# Reading a nanobody interface with a DEP domain-containing protein

The target is a DEP domain-containing protein from Cyanobacteriota, possibly just one domain of it. The binder is a 124-residue nanobody.

Target sequence: MNIETAKQKVFALLLMRFKLSTIDSFEITKDWLKNHPDNDWNTLESCLKNNLMRLENNKLVEIYDQRIITLVNDLRGKEGLEIKDRKYRLTTYHKCFVGSEAIEWMEKRYILSKSEAIRLGQELIDLKIIHHVTDDHEFKNGFFFYRFYLDE

Starting nanobody: AVQLQASGGGFVQPGGSLRLSCAASGFTFDLNVIGWFRQAPGKEREFVSYIQVIYGTTYYADSVKGRFTISRDNSKNTVYLQMNSLRAEDTATYYCAKLRPGGPGTVPEEYDYWGQGTQVTVSS

The predicted pose of the binder on its target:
Amino acid sequence: MNIETAKQKVFALLLMRFKLSTIDSFEITKDWLKNHPDNDWNTLESCLKNNLMRLENNKLVEIYDQRIITLVNDLRGKEGLEIKDRKYRLTTYHKCFVGSEAIEWMEKRYILSKSEAIRLGQELIDLKIIHHVTDDHEFKNGFFFYRFYLDE
Amino acid sequence: AVQLQASGGGFVQPGGSLRLSCAASGFTFDLNVIGWFRQAPGKEREFVSYIQVIYGTTYYADSVKGRFTISRDNSKNTVYLQMNSLRAEDTATYYCAKLRPGGPGTVPEEYDYWGQGTQVTVSS
């Protein structure tokens, strides 16, 4: 895609999230891209947008292993889950997704069995990336609302 | 950039074995499906096998089931195709490819990146 647009968004995210100057952002992103030659500016933008990076000793460090990072970026991408406000029993739950829809999405996206998709979704709960909106349930196939912590 | 490199082809007698390798880079190997296809001269590419890398789930075309084994080594970002009990009809150029998200994985049109092929020739 347009590398200049992704680059601008990365610098905006680094300023917003980490208060980094333009000069520091150039050095830190140059270092990260050098050490991650299979990744590009679009990948870095997604990781920052989705809170998958932290700043440690003036270096960008991935919070999770690459499998989980890619999973979260896929779920929140343009072809990902439907994340929206939903009403249930007089309560509006903001920015949530439905468990059965996420499971079906994972089954199709990754050619998983239902039990494998449930297992993958439960990994996200165990890692504190998502939770049931009232914290009453593990990751389940059904009409259960889940939310990414970054949307809280 | 996404790159796939198939290797390990060669000449073998009927009943023999070969192991093909597909080295991958430029994408998150663990969440992908990698497939093997083959193409004989004058024919369309035909599905051979795939592996869903995250849990190692495999699927095989009926023509190769029981003779071919697909596997992965995630530390090397590599998929292997062990081909045993080879027959003349297995003669083809073999390709590895990365599945486009959302496909069932058994037709070539569902794959968005292809490696260069490696020739397998089974002849007396």
């Amino acid at each position: 895609m347009n590398i200049e647009t992704a680059k601008q968004k990365v610098f905006a995210l680094l300023l917003m999230r980490f208060k980094l100057s333009t000069i520091d952002s150039f050095e830190i992103t140059k270092d990260w891209l050098k050490n991650h030659p299979d990744n590009d500016w679009n990948t870095l933008e997604s990781c920052l947008k989705n809170n998958l990076m932290r700043l440690e000793n003036n270096k960008l460090v991935e919070i999770y292993d690459q499998r989980i990072i890619t999973l979260v970026n896929d779920l929140r991408g343009k072809e990902g889950l439907e994340i929206k406000d939903r009403k249930y029993r007089l309560t509006t739950y903001h920015k949530c997704f439905v468990g059965s829809e996420a499971i079906e999405w994972m089954e199709k996206r990754y050619i998983l069995s239902k039990s494998e998709a449930i297992r993958l979704g439960q990994e996200l709960i165990d890692l504190k990336i998502i939770h049931h909106v009232t914290d009453d349930h593990e990751f389940k196939n059904g009409f259960f609302f889940y939310r990414f912590y970054l949307d809280e | 950039a996404v790159q796939l490199q198939a290797s390990g082809g060669g000449f073998v007698q009927p009943g023999g074995s070969l192991r093909l390798s597909c080295a991958a880079s430029g994408f998150t190997f663990d969440l992908n499906v990698i497939g093997w296809f083959r193409q004989a001269p004058g024919k369309e590419r035909e599905f051979v096998s795939y592996i869903q890398v995250i849990y190692g789930t495999t699927y095989y075309a009926d023509s190769v089931k029981g003779r071919f084994t697909i596997s992965r080594d995630n530390s090397k970002n590599t998929v292997y195709l062990q081909m045993n009990s080879l027959r003349a009809e297995d003669t083809a150029t073999y390709y590895c490819a990365k599945l486009r998200p959302g496909g069932p994985g058994t037709v070539p049109e569902e794959y968005d990146y292809w490696g260069q092929g490696t020739q397998v020739t089974v002849s007396s």

The site is mostly helical, spanning target residues from Q66 to L71 and from K108 to E123, with I111 and L112 in a loop. Numbering is sequential along each chain, not an antibody scheme.

All structures and outcomes here are computed, so experiments might show something different. Each mutant is built on and compared with the template, the best design so far.

## 1. Q52L

The starting nanobody has no reliable pose, so its contacts are unknown. What happens when its CDR2 glutamine Q52 becomes leucine?

The mutant scores below the template. Its placement is uncertain too, so contacts cannot explain the cost of swapping an amide for a hydrocarbon.

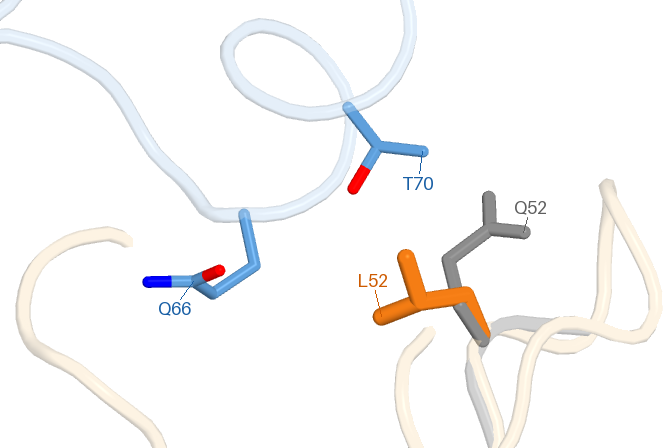
Q52L near target Q66 and T70, with the old binder laid onto the new pose (old side chain gray, new one orange, target residues blue). Throughout, dashed lines are the polar contacts of just the one model drawn; the text counts only contacts that most of the models share.

## 2. P104L

Does it matter if CDR3's rigid P104, with no known partner, becomes leucine?

The prediction stays about level, and the template is kept. There is still no dependable pose to interpret.

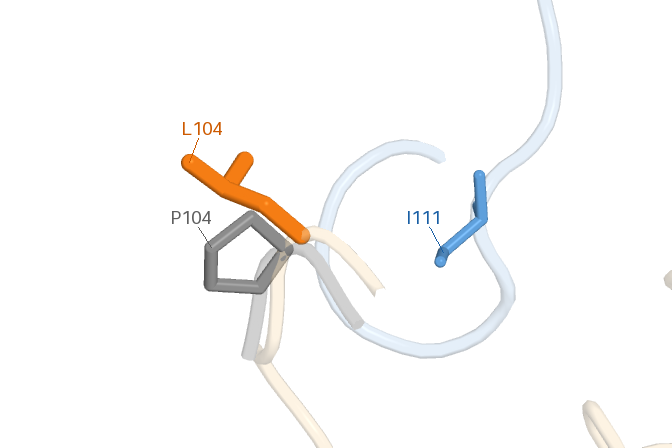
P104L beside target I111.

## 3. Y55G

CDR2's Y55 also has no established contacts. What if glycine removes its side chain?

This mutant is predicted to bind worse. It remains unplaced, so lost aromatic surface or a looser loop can only be guesses at the cause.

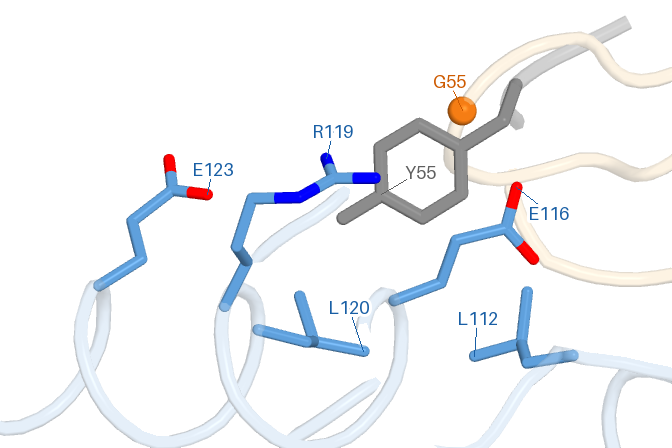
Y55G with target L112, E116, R119, L120 and E123.

## 4. G102L

What about adding a side chain, with leucine replacing the still unplaced G102 in CDR3?

It scores below the template, again without a pose trustworthy enough to say why.

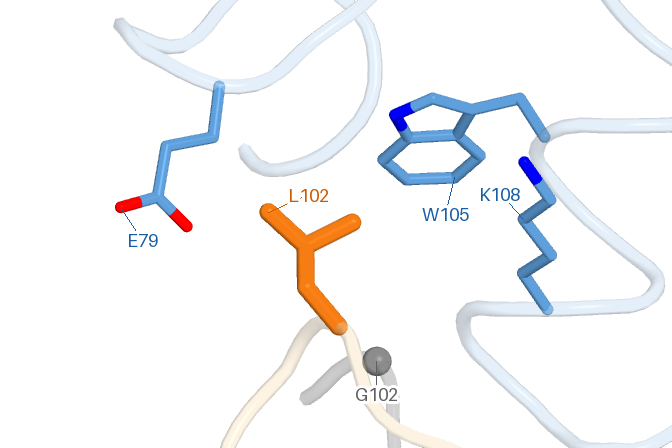
G102L with target E79, W105 and K108.

## 5. L31I

CDR1's L31 has no assignable contacts either. How does its isomer, isoleucine, fare?

The modelled interface improves greatly, and L31I enters the template. A credible pose appears, with I31 against target R67, T70, L71 and Y110. Branching nearer the backbone may steady CDR1 and fit this partly hydrophobic patch more snugly.

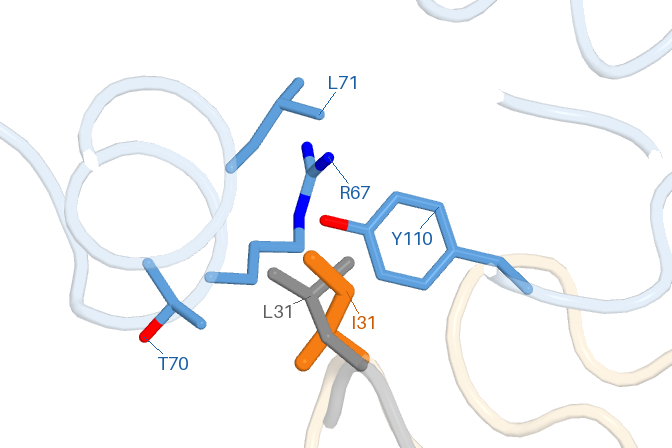
L31I among target R67, T70, L71 and Y110.

## 6. Q52N

Binder Q52 now rests against target L112. What does asparagine, one methylene shorter, do here?

Predicted binding is far worse, and the pose becomes uncertain. The amide may need glutamine's full reach.

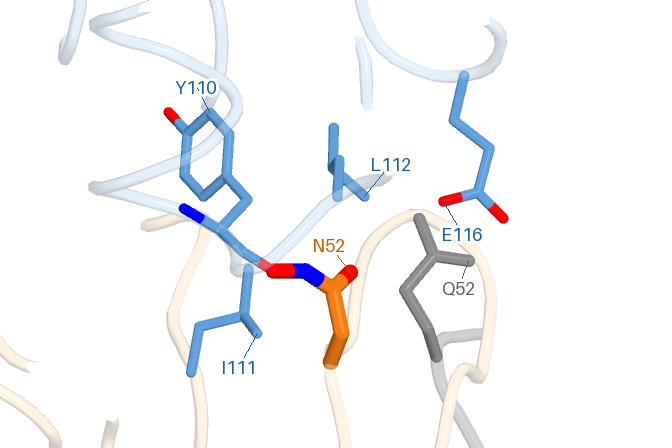
Q52N with target Y110, I111, L112 and E116.

## 7. Q52M

How does methionine, similar in length but nonpolar, compare with Q52 beside target L112?

It scores far below the template and cannot be placed reliably. Length alone seems insufficient, which suggests that the amide matters too.

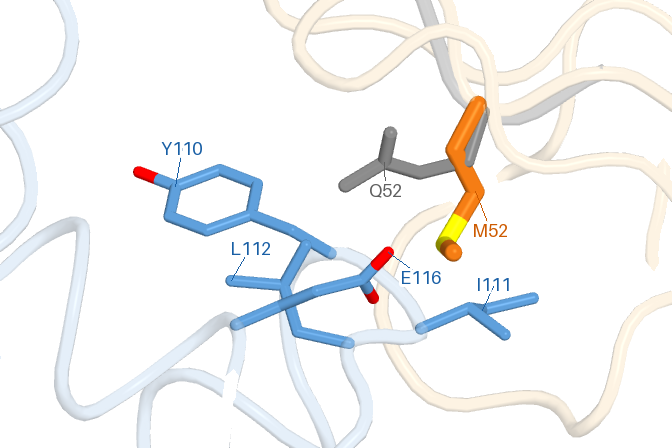
Q52M laid onto the earlier design's pose, near target Y110, I111, L112 and E116.

## 8. P104R

Binder P104 only grazes target I111. What follows from a long, positively charged arginine?

The mutant is predicted to bind better, so P104R joins L31I in the template. R104 also just brushes I111, and a backbone hydrogen bond from binder A1 to target D38 disappears. These contacts do not explain the gain.

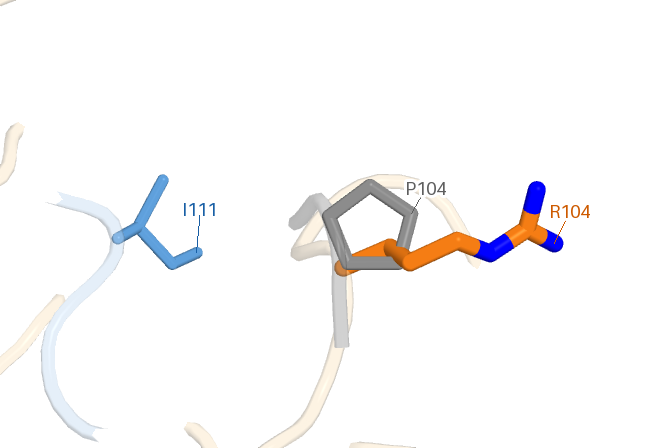
P104R beside target I111.

## 9. D30I

In CDR1, D30 lies against target R67. What if hydrophobic isoleucine takes its place?

The modelled interface deteriorates sharply, leaving no dependable pose. Aspartate's negative charge plausibly complements the arginine in a way isoleucine cannot.

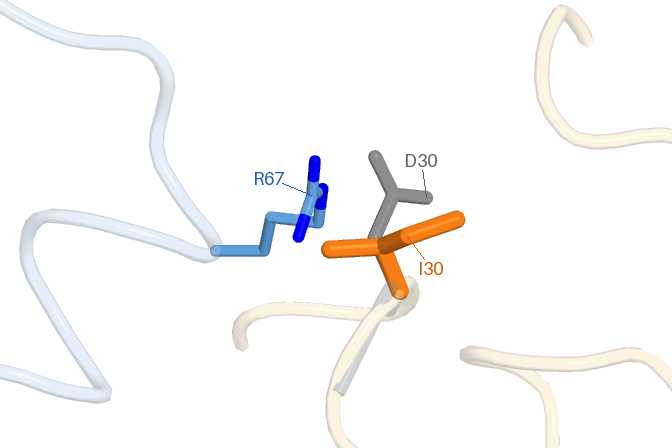
D30I laid onto the earlier design's pose, beside target R67.

## 10. Q52D

Suppose binder Q52, in contact with target L112, becomes aspartate. Which way does the prediction move?

The mutant falls far below the template, with its placement unresolved. Aspartate is shorter and lacks the amide's hydrogen-bond donor, and its charge may sit poorly by a hydrophobic loop.

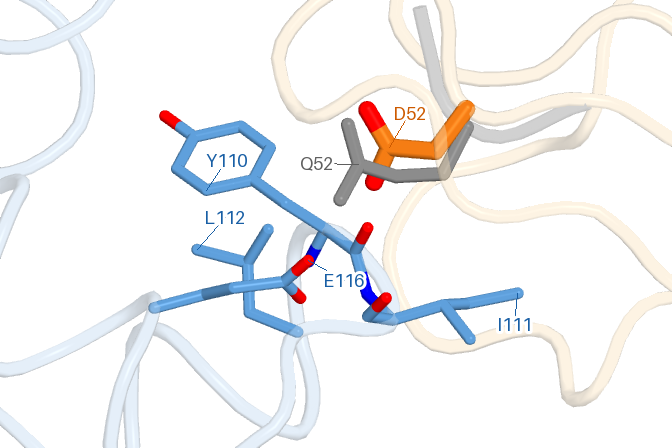
Q52D laid onto the earlier design's pose, near target Y110, I111, L112 and E116.

## 11. Y55K

Binder Y55 touches target L112, E116 and R119, and hydrogen-bonds to E123 and the L120 backbone. How does lysine fare among these mixed charges?

It is predicted to bind far worse, and no clear pose remains. Since glycine also did worse, the broad ring and its hydroxyl probably matter more than a charge to match the glutamates.

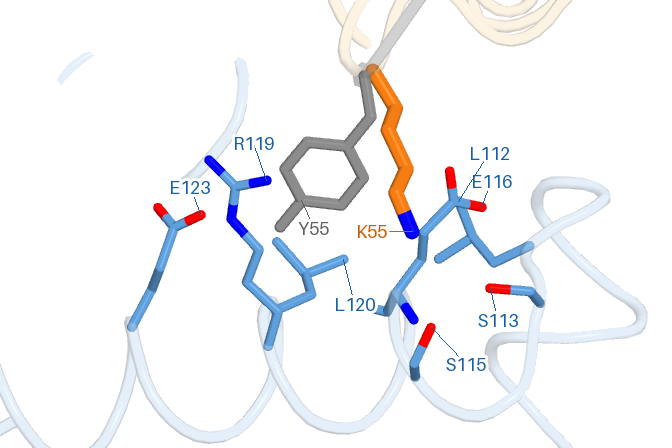
Y55K laid onto the earlier design's pose, with target residues including L112, E116, R119, L120 and E123.

## 12. G102L

In the present template, G102 makes glancing contact with target K108 and R109. What does leucine do in this setting?

The modelled interface deteriorates greatly, although L102 does lean on K108. Leucine has now done worse in two backgrounds, suggesting that the loop needs glycine's small size or backbone freedom.

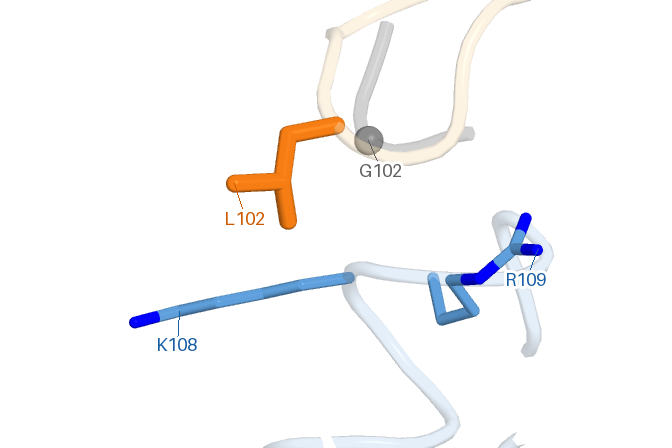
G102L beside target K108 and R109.

## 13. I31L

Binder I31 currently meets target T70, L71 and Y110. With R104 present, what comes of restoring leucine?

The reversion scores below the template. L31 touches the same residues and R67 besides, so isoleucine's advantage probably lies in shape rather than in reaching more neighbors.

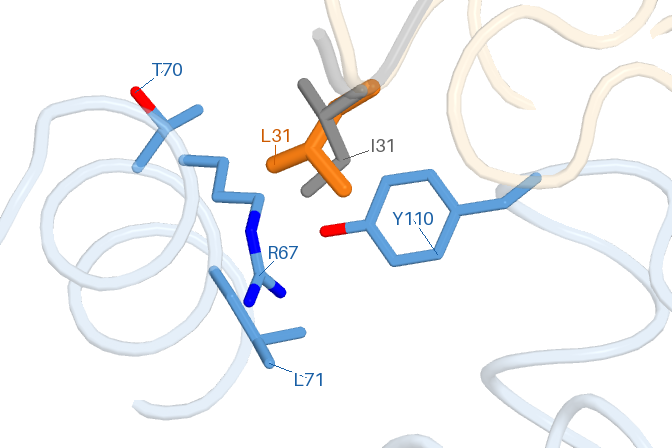
I31L among target R67, T70, L71 and Y110.

## 14. D30Y

Aromatic rings can stack on arginine. What if tyrosine replaces binder D30 against target R67?

Predicted binding is worse. Y30 still meets R67, but the pose shifts, and binder T28 loses its contact with target Q66 and its hydrogen bond to T70. Both the missing charge and the added bulk may contribute.

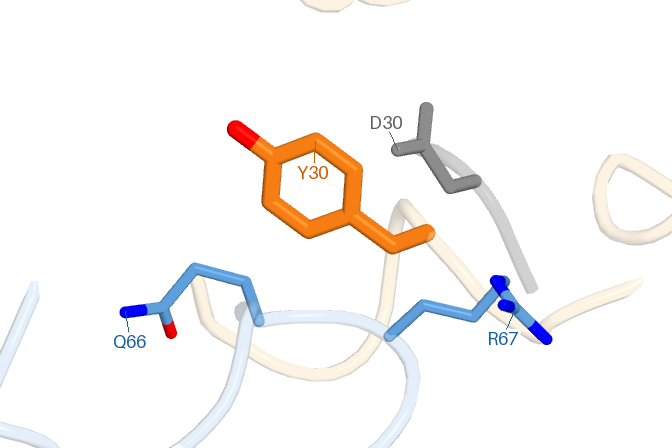
D30Y with target Q66 and R67.

## 15. V33M

CDR1's V33 sits against target I111. How does the longer, flexible methionine compare?

This mutant scores far below the template and has no reliable placement. The space by I111 may admit only a compact side chain.

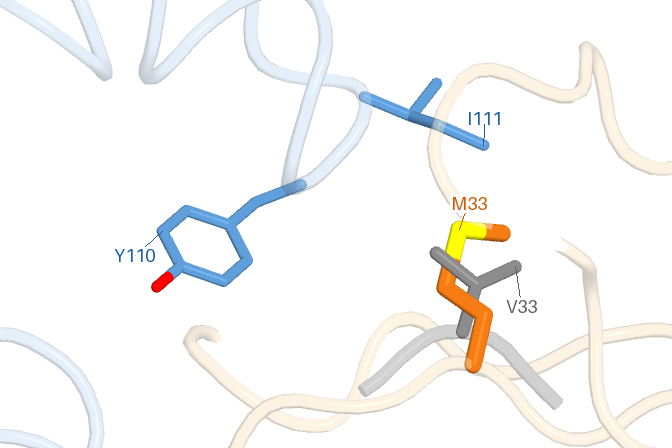
V33M beside target Y110 and I111.

## 16. I54L

CDR2's I54 contacts target L120. What is the effect of moving its branch outward, to make leucine?

The modelled interface improves, and the template gains I54L. L54 keeps L120 and also reaches target L112, probably filling the hydrophobic space between them better.

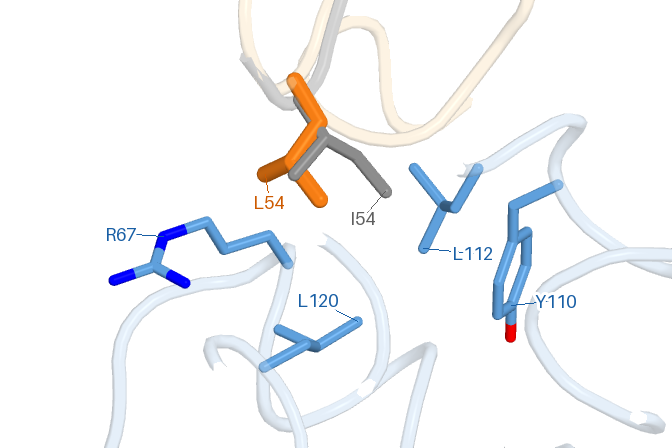
I54L with target R67, Y110, L112 and L120.

## 17. V33Y

What happens when binder V33, still against target I111, becomes aromatic tyrosine?

The mutant is predicted to bind far worse, and its pose is uncertain. As with methionine, crowding is a likely cause.

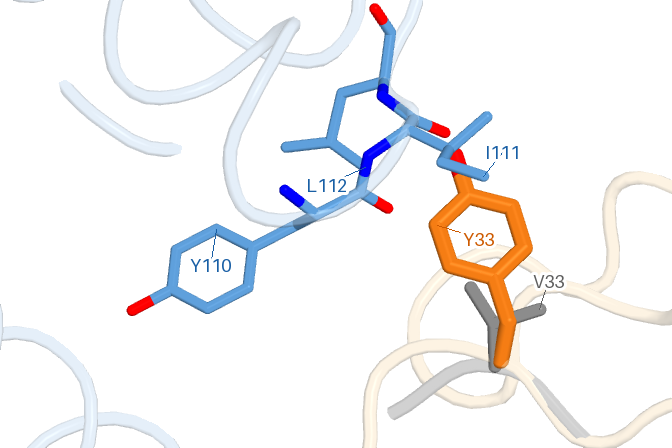
V33Y laid onto the earlier design's pose, near target Y110, I111 and L112.

## What does this target want from a binder?

The best design is L31I/I54L/P104R. It scores far above the start, and its interface is predicted with moderate confidence.

Final nanobody: AVQLQASGGGFVQPGGSLRLSCAASGFTFDINVIGWFRQAPGKEREFVSYIQVLYGTTYYADSVKGRFTISRDNSKNTVYLQMNSLRAEDTATYYCAKLRPGGRGTVPEEYDYWGQGTQVTVSS

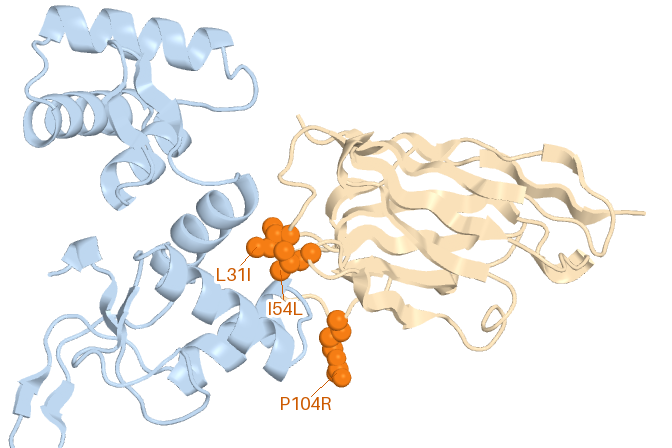
The whole final complex, with the target pale blue, the binder pale orange and side chains that differ from the start as orange spheres.

The predictions favor closely fitted hydrophobic side chains. Binder I31 covers target T70, L71 and Y110, while binder L54 spans target L112 and L120. These positions prefer opposite isomers, so branching deserves a test at each site. Target I111 is met by binder V33, Y50 and L99, with compact valine favored at 33.

Around these contacts, the predictions favor particular polar groups. In the final model, binder Q52 touches L112 and hydrogen-bonds to the target's Y110 backbone, which may explain why every replacement did worse. Binder position 30 prefers aspartate beside target R67, and position 55 prefers tyrosine across target L112, E116 and R119. Binder T28 and T57 hydrogen-bond to target T70 and E116 respectively, though neither was varied.

In CDR3, P101 rests on target R109, and G102 shares a backbone-to-backbone hydrogen bond with that residue. Arginine is favored at 104, for reasons the contacts leave open.

For predicted binding, avoid extra bulk at binder positions 33 and 102, replacing the acid at 30 or the tyrosine at 55, and shortening or removing the amide side chain at 52.